Engineer: The target is a ketosteroid isomerase family protein from Alkalicoccobacillus gibsonii, possibly a single domain of it. Its sequence is: MSNSELGITFIYPNNCGNSPKTVKLKELYQSLIAGNLDLLIESVDDEVLWTLIGDSQIKGKQNLIDKVESYSLEQIDSLVIKSIITHGKLGSVSGKFTLKEDTRDVHFSTTFLFSSVSSKSKIIEIDTYIIRGSV

The binder is an antibody Fv, numbered sequentially along each chain, and starts as: VH: QVQLQQPGTELVNPGASLKMSCKTSGYTSKYRYIHWVKQTPGQGLEWIGAIVMYNGKTSYSQKFKGKATLTTDTSSSTAYMQLSSLTSEDSAVYYCARSYYGARMYWGQGTSVTVSS VL: QIVLTQSPSSLAVSVGEKVTLSCKSSQSKEDWLFGFPYLAWYQQKSGRSPKLLLHWASTRESGVPDRFTGSGSGTDFTLTISSVKAEDLAVYYCQQADYQSATFGGGTKLEIK

Predicted structure:
């Protein structure tokens, strides 16, 4: 599929730093809104646990991929990253999705747990929090 | 712009097995499902099952377990469905379809299978 | 175990009339992130494969005329054709899916008087 048909604007602040995990998380979100799952698949552990807080828990890489592919990228106008913070095995990304035909933004905060402090580590847990609405 | 190519017709004897193909062309995510659907003339659409091209993960309708077997050949970008122990009740059009964002489907043209006596 | 019930099973209308087709699901399915329903509508003309009209209940596929509109949420969905044309003669199916599996409604046959 051609990425040009999605047209999602990526907005990223200058002040998040350049640690390896920070760069990896930035690139992960860029690739996801481009409709390219290769980095996600490479980055997560086979037994990854993704918790959609207040909703459900997704166990395993294939189920995570299935869930990500189920979302409506065509309705997204922009992904605005507010911050990426990393420390040790932890990463946190906050931001929002703006929608093309809905005035309610989707605000999110996602916490990532990596298997080690190494740059080669895999993501083993993901917790996602969302709130829908104009601020 | 993914295209799905299926053979047009198959005439088979009762009791035989039939393996039919669904060849994909154009770019597609290897992690999406190829679905198979049965339509008997004048009837609605019956979901048979689905398979992931990358790793061969399958899901089957309970009705079709033991009747249908789904496989893939990633080098040729082709999904296959094999129907076993054919009877006249298996005479139908069989579609493959590719899933897309939001679990929507884009359909092949179908293979018309006739099980003759 | 999702069941989709379409009504009516068939109807006949004159060119230019408005029609409304119903699809009721035994279970709501929506994406968690954006809240869009996993509900699609297909048109199948005789001798052809199904053609996607709408997805996420109300989003038109490219090239679908704007006389086709979808609405609904939760378990109740409708497809409306605002001014039927002769070329709209077809069976219309709704579908709900979780990409690993799919369920189809029984279809609504639209005929032109």
């Amino acid at each position: 599929m051609s990425n040009s048909e999605l047209g999602i604007t990526f907005i990223y602040p200058n002040n998040c730093g350049n640690s390896p995990k920070t760069v990896k998380l930035k690139e992960l979100y860029q690739s996801l809104i481009a409709g390219n799952l290769d980095l996600l698949i490479e980055s997560v552990d086979d037994e990854v646990l993704w918790t959609l807080i207040g909703d459900s828990q997704i166990k395993g890489k294939q189920n995570l991929i299935d869930k990500v592919e189920s979302y409506s990228l065509e309705q997204i106008d922009s992904l605005v990253i507010k911050s990426i913070i990393t420390h040790g095995k932890l990463g946190s990304v906050s931001g929002k999705f703006t929608l093309k035909e809905d005035t309610r933004d989707v605000h999110f905060s996602t916490t990532f747990l990596f298997s080690s402090v190494s740059s080669k580590s895999k993501i083993i847990e993901i917790d996602t929090y969302i709130i829908r609405g104009s601020v | 712009q993914v295209q799905l190519q299926q053979p047009g017709t198959e005439l088979v004897n009762p009791g035989a097995s039939l393996k039919m193909s669904c060849k994909t062309s154009g770019y597609t995510s290897k992690y999406r499902y190829i679905h198979w659907v049965k339509q008997t003339p004048g009837q609605g659409l019956e979901w048979i099952g689905a398979i992931v091209m990358y790793n061969g993960k399958t899901s089957y309708s309970q009705k079709f377990k033991g009747k249908a077997t789904l496989t893939t050949d990633t080098s040729s970008s082709t999904a296959y469905m094999q129907l076993s122990s054919l009877t006249s009740e298996d005479s139908a059009v069989y579609y493959c379809a590719r899933s897309y964002y939001g679990a929507r489907m884009y359909w092949g043209q179908g293979t018309s299978v006739t099980v003759s006596s | 175990q999702i069941v989709l019930t379409q009504s009516p099973s068939s109807l006949a209308v004159s060119v230019g009339e408005k029609v409304t087709l119903s699809c009721k699901s035994s279970q709501s399915k929506e994406d968690w992130l954006f809240g869009f329903p996993y509900l699609a509508w297909y048109q199948q003309k005789s001798g052809r494969s199904p053609k996607l009209l709408l997805h996420w209940a109300s989003t038109r596929e490219s090239g679908v005329p704007d006389r086709f509109t979808g609405s609904g949420s939760g378990t109740d969905f409708t497809l409306t054709i605002s001014s039927v044309k002769a070329e709209d003669l077809a069976v219309y199916y709704c579908q709900q899916a979780d990409y690993q599996s799919a369920t189809f409604g029984g279809g609504t046959k639209l005929e032109i008087k």

Where does it sit?

Analyst: Its loops cover a helical stretch around target Asp66 and Glu69, the loop that follows, and nearby strands. Nothing here is measured in a lab: the structures are predicted, and each effect is called from a computed assessment of the interface.

Engineer: What does heavy-chain glycine 102 to tyrosine do, in CDR-H3?

Analyst: It ranks worse. The glycine makes a backbone-to-backbone hydrogen bond with target Ser70, and the mutant cannot be placed reliably. A ring may be hard to fit where the backbones come so close.

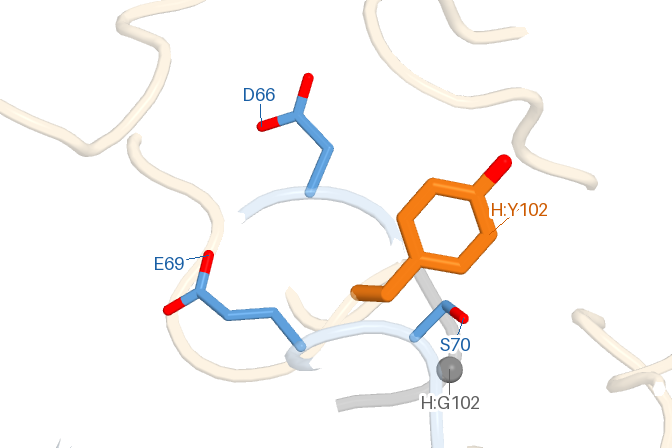
Heavy-chain glycine 102 to tyrosine near target Asp66, Glu69 and Ser70, with the old residue gray, the new one orange and the target's residues blue. The close-ups each come from a single predicted structure, whose polar contacts are dashed; the text counts only contacts that most of the models share.

Engineer: Take heavy-chain serine 29 to glycine, arginine 32 to glutamate and tyrosine 101 to glutamate, with light-chain tyrosine 99 to alanine.

Analyst: The calculation disfavors that design and leaves its pose uncertain. Heavy-chain Arg32 forms a salt bridge with target Glu69, so a glutamate there could repel. But the replaced tyrosines also touch the target, heavy-chain Tyr101 at Leu73 and light-chain Tyr99 at Asp66, Lys67 and Ser70, so no single mutation can be blamed.

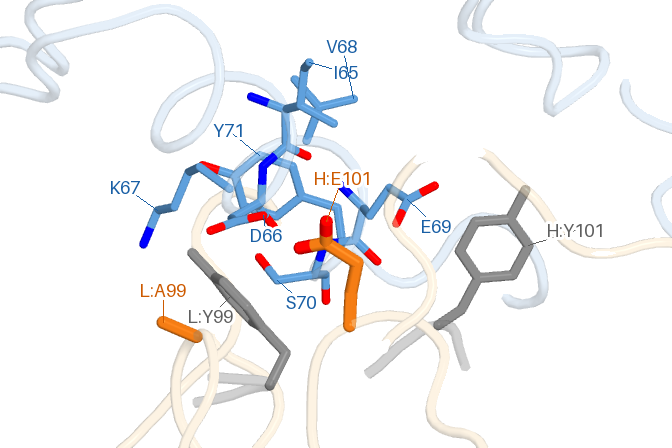
Heavy-chain tyrosine 101 to glutamate and light-chain tyrosine 99 to alanine, overlaid on the earlier pose beside target Ile65 through Tyr71.

Engineer: And heavy-chain tyrosine 33 to leucine, lysine 57 to phenylalanine and tyrosine 101 to valine, plus light-chain glutamine 100 to leucine?

Analyst: This ranks worse, with no dependable pose. The original residues at heavy-chain 33 and 57 and light-chain 100 all make polar contacts with target Asp66. Their hydrophobic replacements cannot, which may leave that carboxylate short of partners.

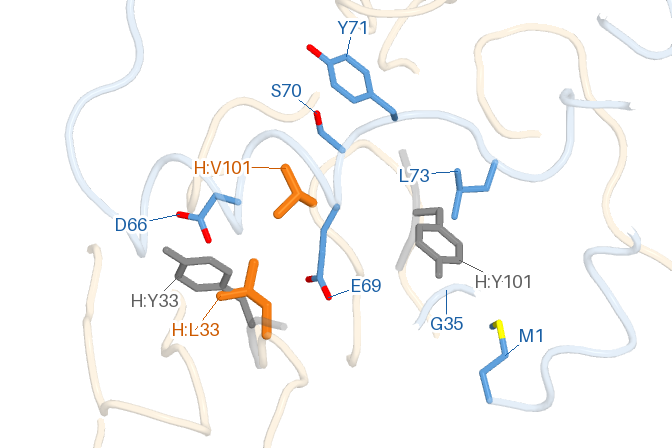
Heavy-chain tyrosine 101 to valine and tyrosine 33 to leucine, overlaid on the earlier pose near target Asp66, Glu69 and Leu73.

Engineer: What about light-chain glutamine 100 to serine alone, in CDR-L3?

Analyst: It ranks about the same, so the starting sequence remains the working design. The shorter serine gives up the hydrogen bond to target Asp66, and heavy-chain Gly102 loses its bond to target Ser70. Neither seems essential here.

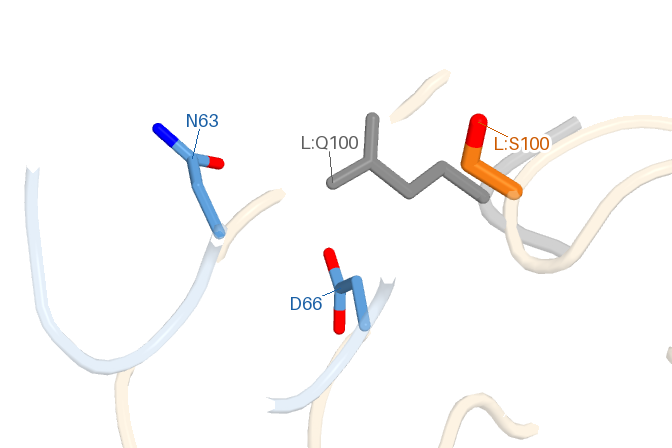
Light-chain glutamine 100 to serine near target Asn63 and Asp66.

Engineer: Heavy-chain arginine 32 to tyrosine, in CDR-H1?

Analyst: That is computed to be unfavorable. Arginine lies against target Glu69 and pairs with its charge, which neutral tyrosine cannot do. That is a plausible cause, though the new pose is too uncertain to show it.

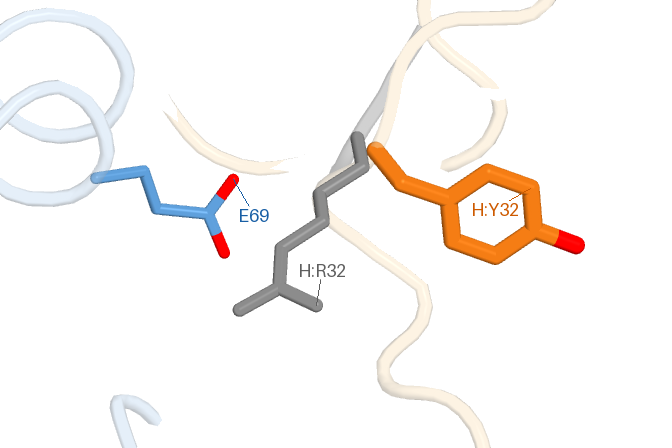
Heavy-chain arginine 32 to tyrosine, overlaid on the earlier pose beside target Glu69.

Engineer: Consider heavy-chain tyrosine 27 to phenylalanine, tyrosine 31 to aspartate and tyrosine 101 to arginine, with light-chain aspartate 31 to glutamate.

Analyst: The set ranks worse, and its placement is unresolved. Heavy-chain Tyr31 rests on target Ile41 and Ile65, and heavy-chain Tyr101 on target Leu73. Charges probably suit those hydrophobic surfaces poorly, but the effects cannot be separated.

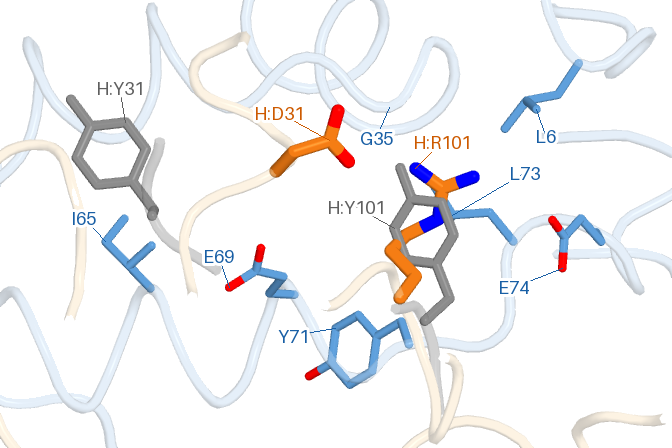
Heavy-chain tyrosine 101 to arginine and tyrosine 31 to aspartate near target Ile65, Glu69 and Leu73.

Engineer: How about heavy-chain tyrosine 33 to phenylalanine and tyrosine 100 to histidine, with light-chain aspartate 31 to glutamine and tyrosine 99 to arginine?

Analyst: The calculation strongly disfavors it and finds no trustworthy pose. Heavy-chain 33 loses the hydroxyl that can bond to target Asp66, and light-chain 99 becomes positive where the tyrosine touches target Lys67. Either could contribute, as could the other mutations.

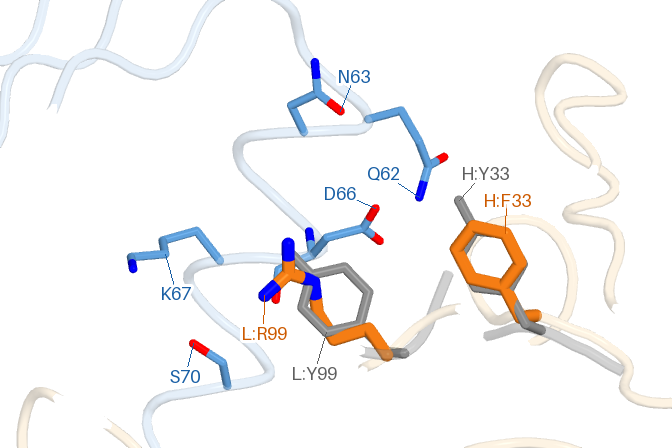
Light-chain tyrosine 99 to arginine and heavy-chain tyrosine 33 to phenylalanine near target Asp66, Lys67 and Ser70.

Engineer: Heavy-chain tyrosine 31 to lysine by itself?

Analyst: It ranks worse. The model cannot settle on a pose, but a flexible, charged chain is likely a poor substitute for a ring covering target Ile41 and Ile65.

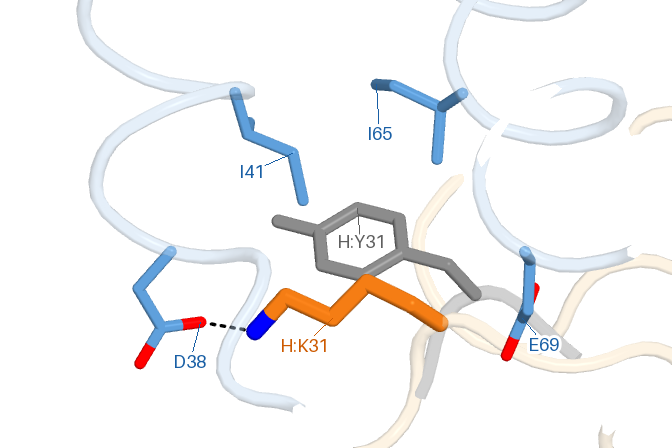
Heavy-chain tyrosine 31 to lysine near target Asp38, Ile41, Ile65 and Glu69.

Engineer: And heavy-chain tyrosine 33 to tryptophan?

Analyst: This ranks better and becomes the working design. Like tyrosine, tryptophan lies against target Asp66 and hydrogen-bonds to it, with its ring NH available as the donor. The contacts look alike, so they do not explain the gain.

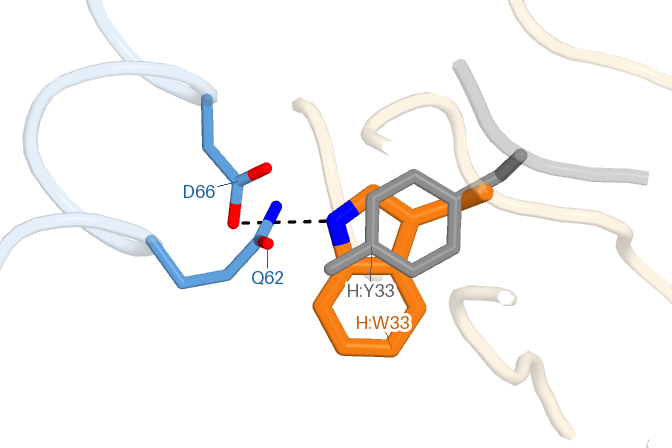
Heavy-chain tyrosine 33 to tryptophan near target Gln62 and Asp66.

Engineer: On that background, what does light-chain tyrosine 99 to valine do?

Analyst: It ranks far better and is carried forward. Tyrosine touches target Asp66 and Lys67, whereas valine touches Asp66 and Glu69. Elsewhere, heavy-chain Tyr31 gains contact with target Lys61, and heavy-chain Tyr101 with target Leu37. The smaller side chain may let the antibody settle more closely against the helices.

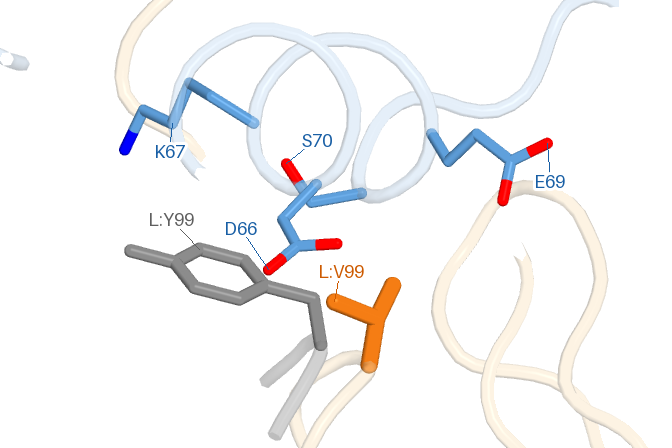
Light-chain tyrosine 99 to valine near target Asp66, Lys67, Glu69 and Ser70.

Engineer: Now heavy-chain tyrosine 54 to asparagine, tyrosine 101 to phenylalanine and alanine 103 to proline, with light-chain alanine 97 to glycine.

Analyst: The calculation favors them, and all join the working design. Heavy-chain 101 gives up a hydrogen bond to the backbone of target Gly35, but still contacts Gly35, Leu37 and Glu69 and adds Tyr71 and Leu73, largely nonpolar surroundings for a phenyl ring. The other new residues make no lasting target contact, though proline might stiffen CDR-H3. Light-chain contacts also rearrange, with Trp32 gaining target Lys67 and losing Thr128. The credit belongs to the group.

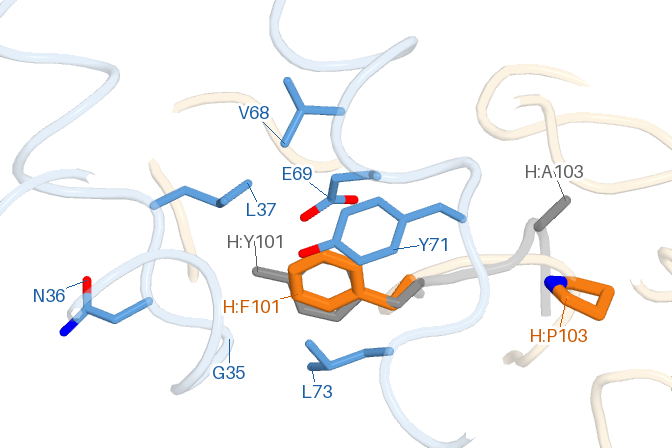
Heavy-chain tyrosine 101 to phenylalanine and alanine 103 to proline near target Gly35, Leu37, Glu69, Tyr71 and Leu73.

Engineer: What happens with heavy-chain tryptophan 33 to phenylalanine?

Analyst: It ranks far worse. Phenylalanine still touches target Asp66 but has no donor for the hydrogen bond. Heavy-chain Tyr31 also loses its contact with target Lys61 and its backbone bond to Gln62. A salt bridge gained between heavy-chain Lys57 and target Asp66 does not compensate, suggesting that the ring's own donor matters.

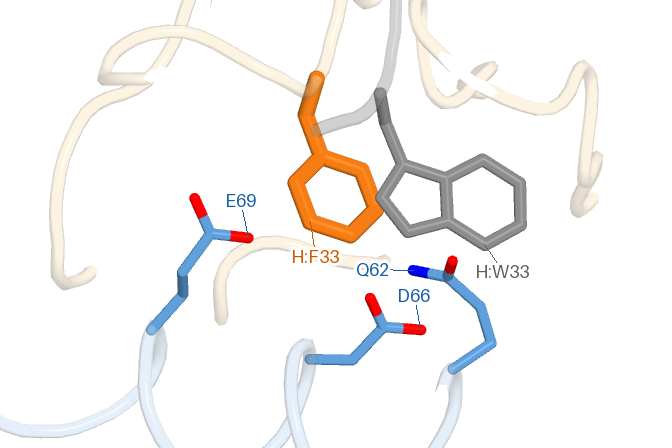
Heavy-chain tryptophan 33 to phenylalanine near target Gln62, Asp66 and Glu69.

Engineer: Heavy-chain glycine 102 to glutamate?

Analyst: That is computed to be strongly unfavorable. The backbone hydrogen bond, by now made to target Glu69, survives, but the new carboxylate sits near target Glu74, and light-chain Trp32 loses target Lys67. Repulsion probably contributes. Since neutral tyrosine also ranks worse here, space may be limiting too.

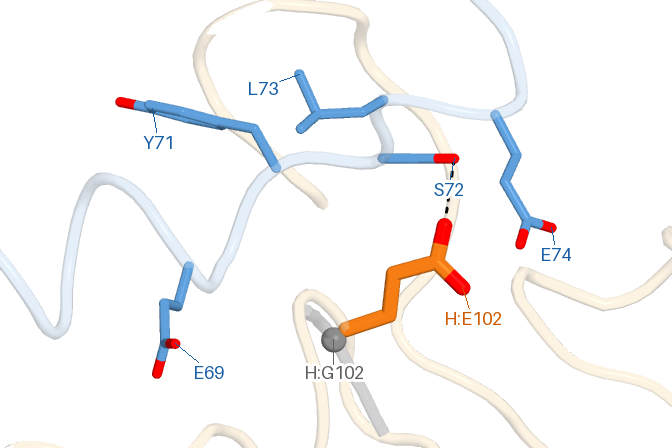
Heavy-chain glycine 102 to glutamate near target Glu69, Leu73 and Glu74.

Engineer: And heavy-chain tyrosine 31 to valine?

Analyst: The design ranks far worse. Tyrosine spans target Ile41, Lys61, Gln62 and Ile65, while valine keeps none of these contacts. The pose shifts, breaking hydrogen bonds from heavy-chain Tyr27 to target Asp38 and from heavy-chain Trp33 to target Asp66. Taken with the lysine result, this suggests the position needs a broad ring, beyond simply being hydrophobic or long.

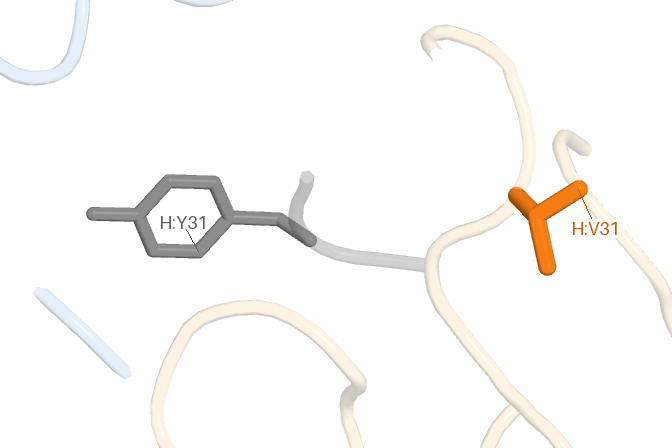
Heavy-chain tyrosine 31 to valine, with the old binder overlaid on the new pose and no target residue near enough to draw.

Engineer: Take heavy-chain arginine 32 to lysine, lysine 57 to threonine and arginine 104 to histidine, with light-chain aspartate 31 to arginine.

Analyst: The combination is strongly disfavored by the calculation. Heavy-chain Lys32 preserves the salt bridge to target Glu69, but heavy-chain 57 loses its hydrogen bond to target Asn63, and heavy-chain 104 its salt bridge to target Glu74. Light-chain 31 leaves target Tyr71 and switches from bonding the backbone of Ser72 to that of Ser70. Its neighbor Leu33 loses a backbone bond to target Arg132. The cost may be shared among these changes.

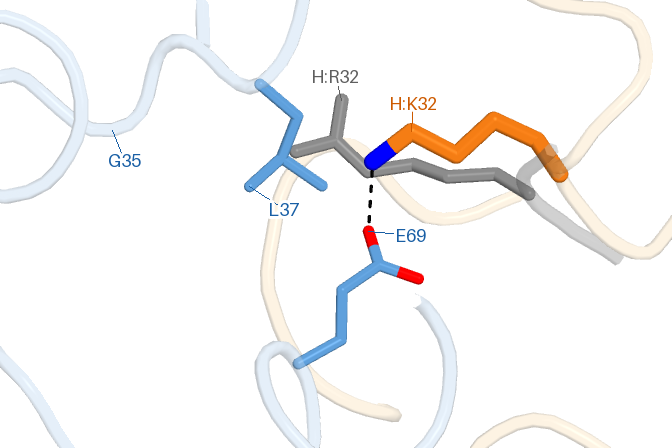
Heavy-chain arginine 32 to lysine near target Gly35, Leu37 and Glu69.

Engineer: What about heavy-chain tryptophan 33 to tyrosine?

Analyst: It ranks about level, so tryptophan stays. Tyrosine keeps both the packing and the hydrogen bond at target Asp66, and heavy-chain Lys57 gains a salt bridge there. Tryptophan's earlier advantage seems to depend on the background, while the contrast with phenylalanine points to the donor as what counts.

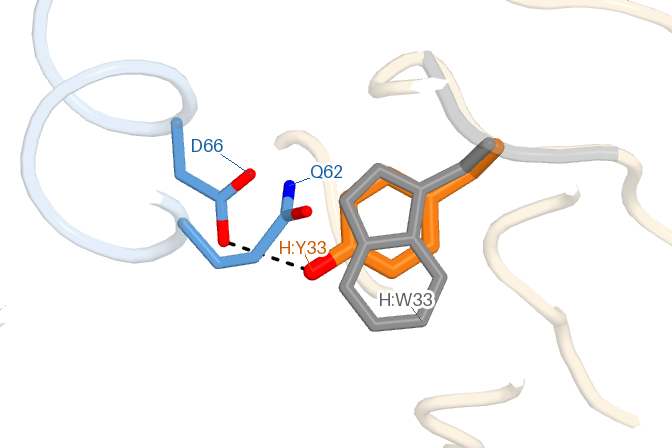
Heavy-chain tryptophan 33 to tyrosine near target Gln62 and Asp66.

Engineer: Which design is best overall?

Analyst: The one carrying heavy-chain Trp33, Asn54, Phe101 and Pro103 with light-chain Gly97 and Val99. It ranks far better than the start and has a confidently predicted interface: VH: QVQLQQPGTELVNPGASLKMSCKTSGYTSKYRWIHWVKQTPGQGLEWIGAIVMNNGKTSYSQKFKGKATLTTDTSSSTAYMQLSSLTSEDSAVYYCARSYFGPRMYWGQGTSVTVSS VL: QIVLTQSPSSLAVSVGEKVTLSCKSSQSKEDWLFGFPYLAWYQQKSGRSPKLLLHWASTRESGVPDRFTGSGSGTDFTLTISSVKAEDLAVYYCQQGDVQSATFGGGTKLEIK

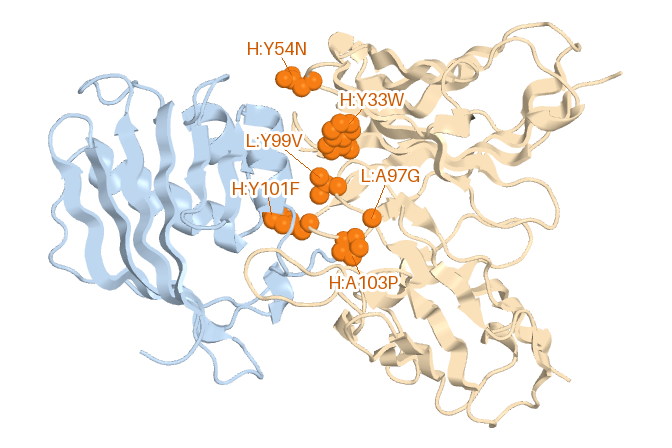
The whole final complex, with the target pale blue, the binder pale orange and side chains that differ from the start as orange spheres.

Engineer: So what does this target want from a binder?

Analyst: In the heavy chain, the predictions favor tyrosine at 31 over target Ile41 and Ile65, a positive side chain at 32 for target Glu69, and a ring with a hydrogen-bond donor at 33 for target Asp66. Glycine is preferred at 102. Phe101 between target Leu37 and Leu73, and Arg104 opposite target Glu74, also fit, though neither position is changed alone.

In the light chain, compact valine is favored over tyrosine at 99, and the glutamine at 100 appears replaceable. Trp32, Leu33 and Phe34 cover target Tyr71 and hydrophobic strand residues such as Leu52, Phe97 and Val106, but their importance is inferred from contacts only.

The predictions argue against losing the ring at heavy-chain 31, the charge at 32 or the donor at 33, and against bulk or negative charge at heavy-chain 102.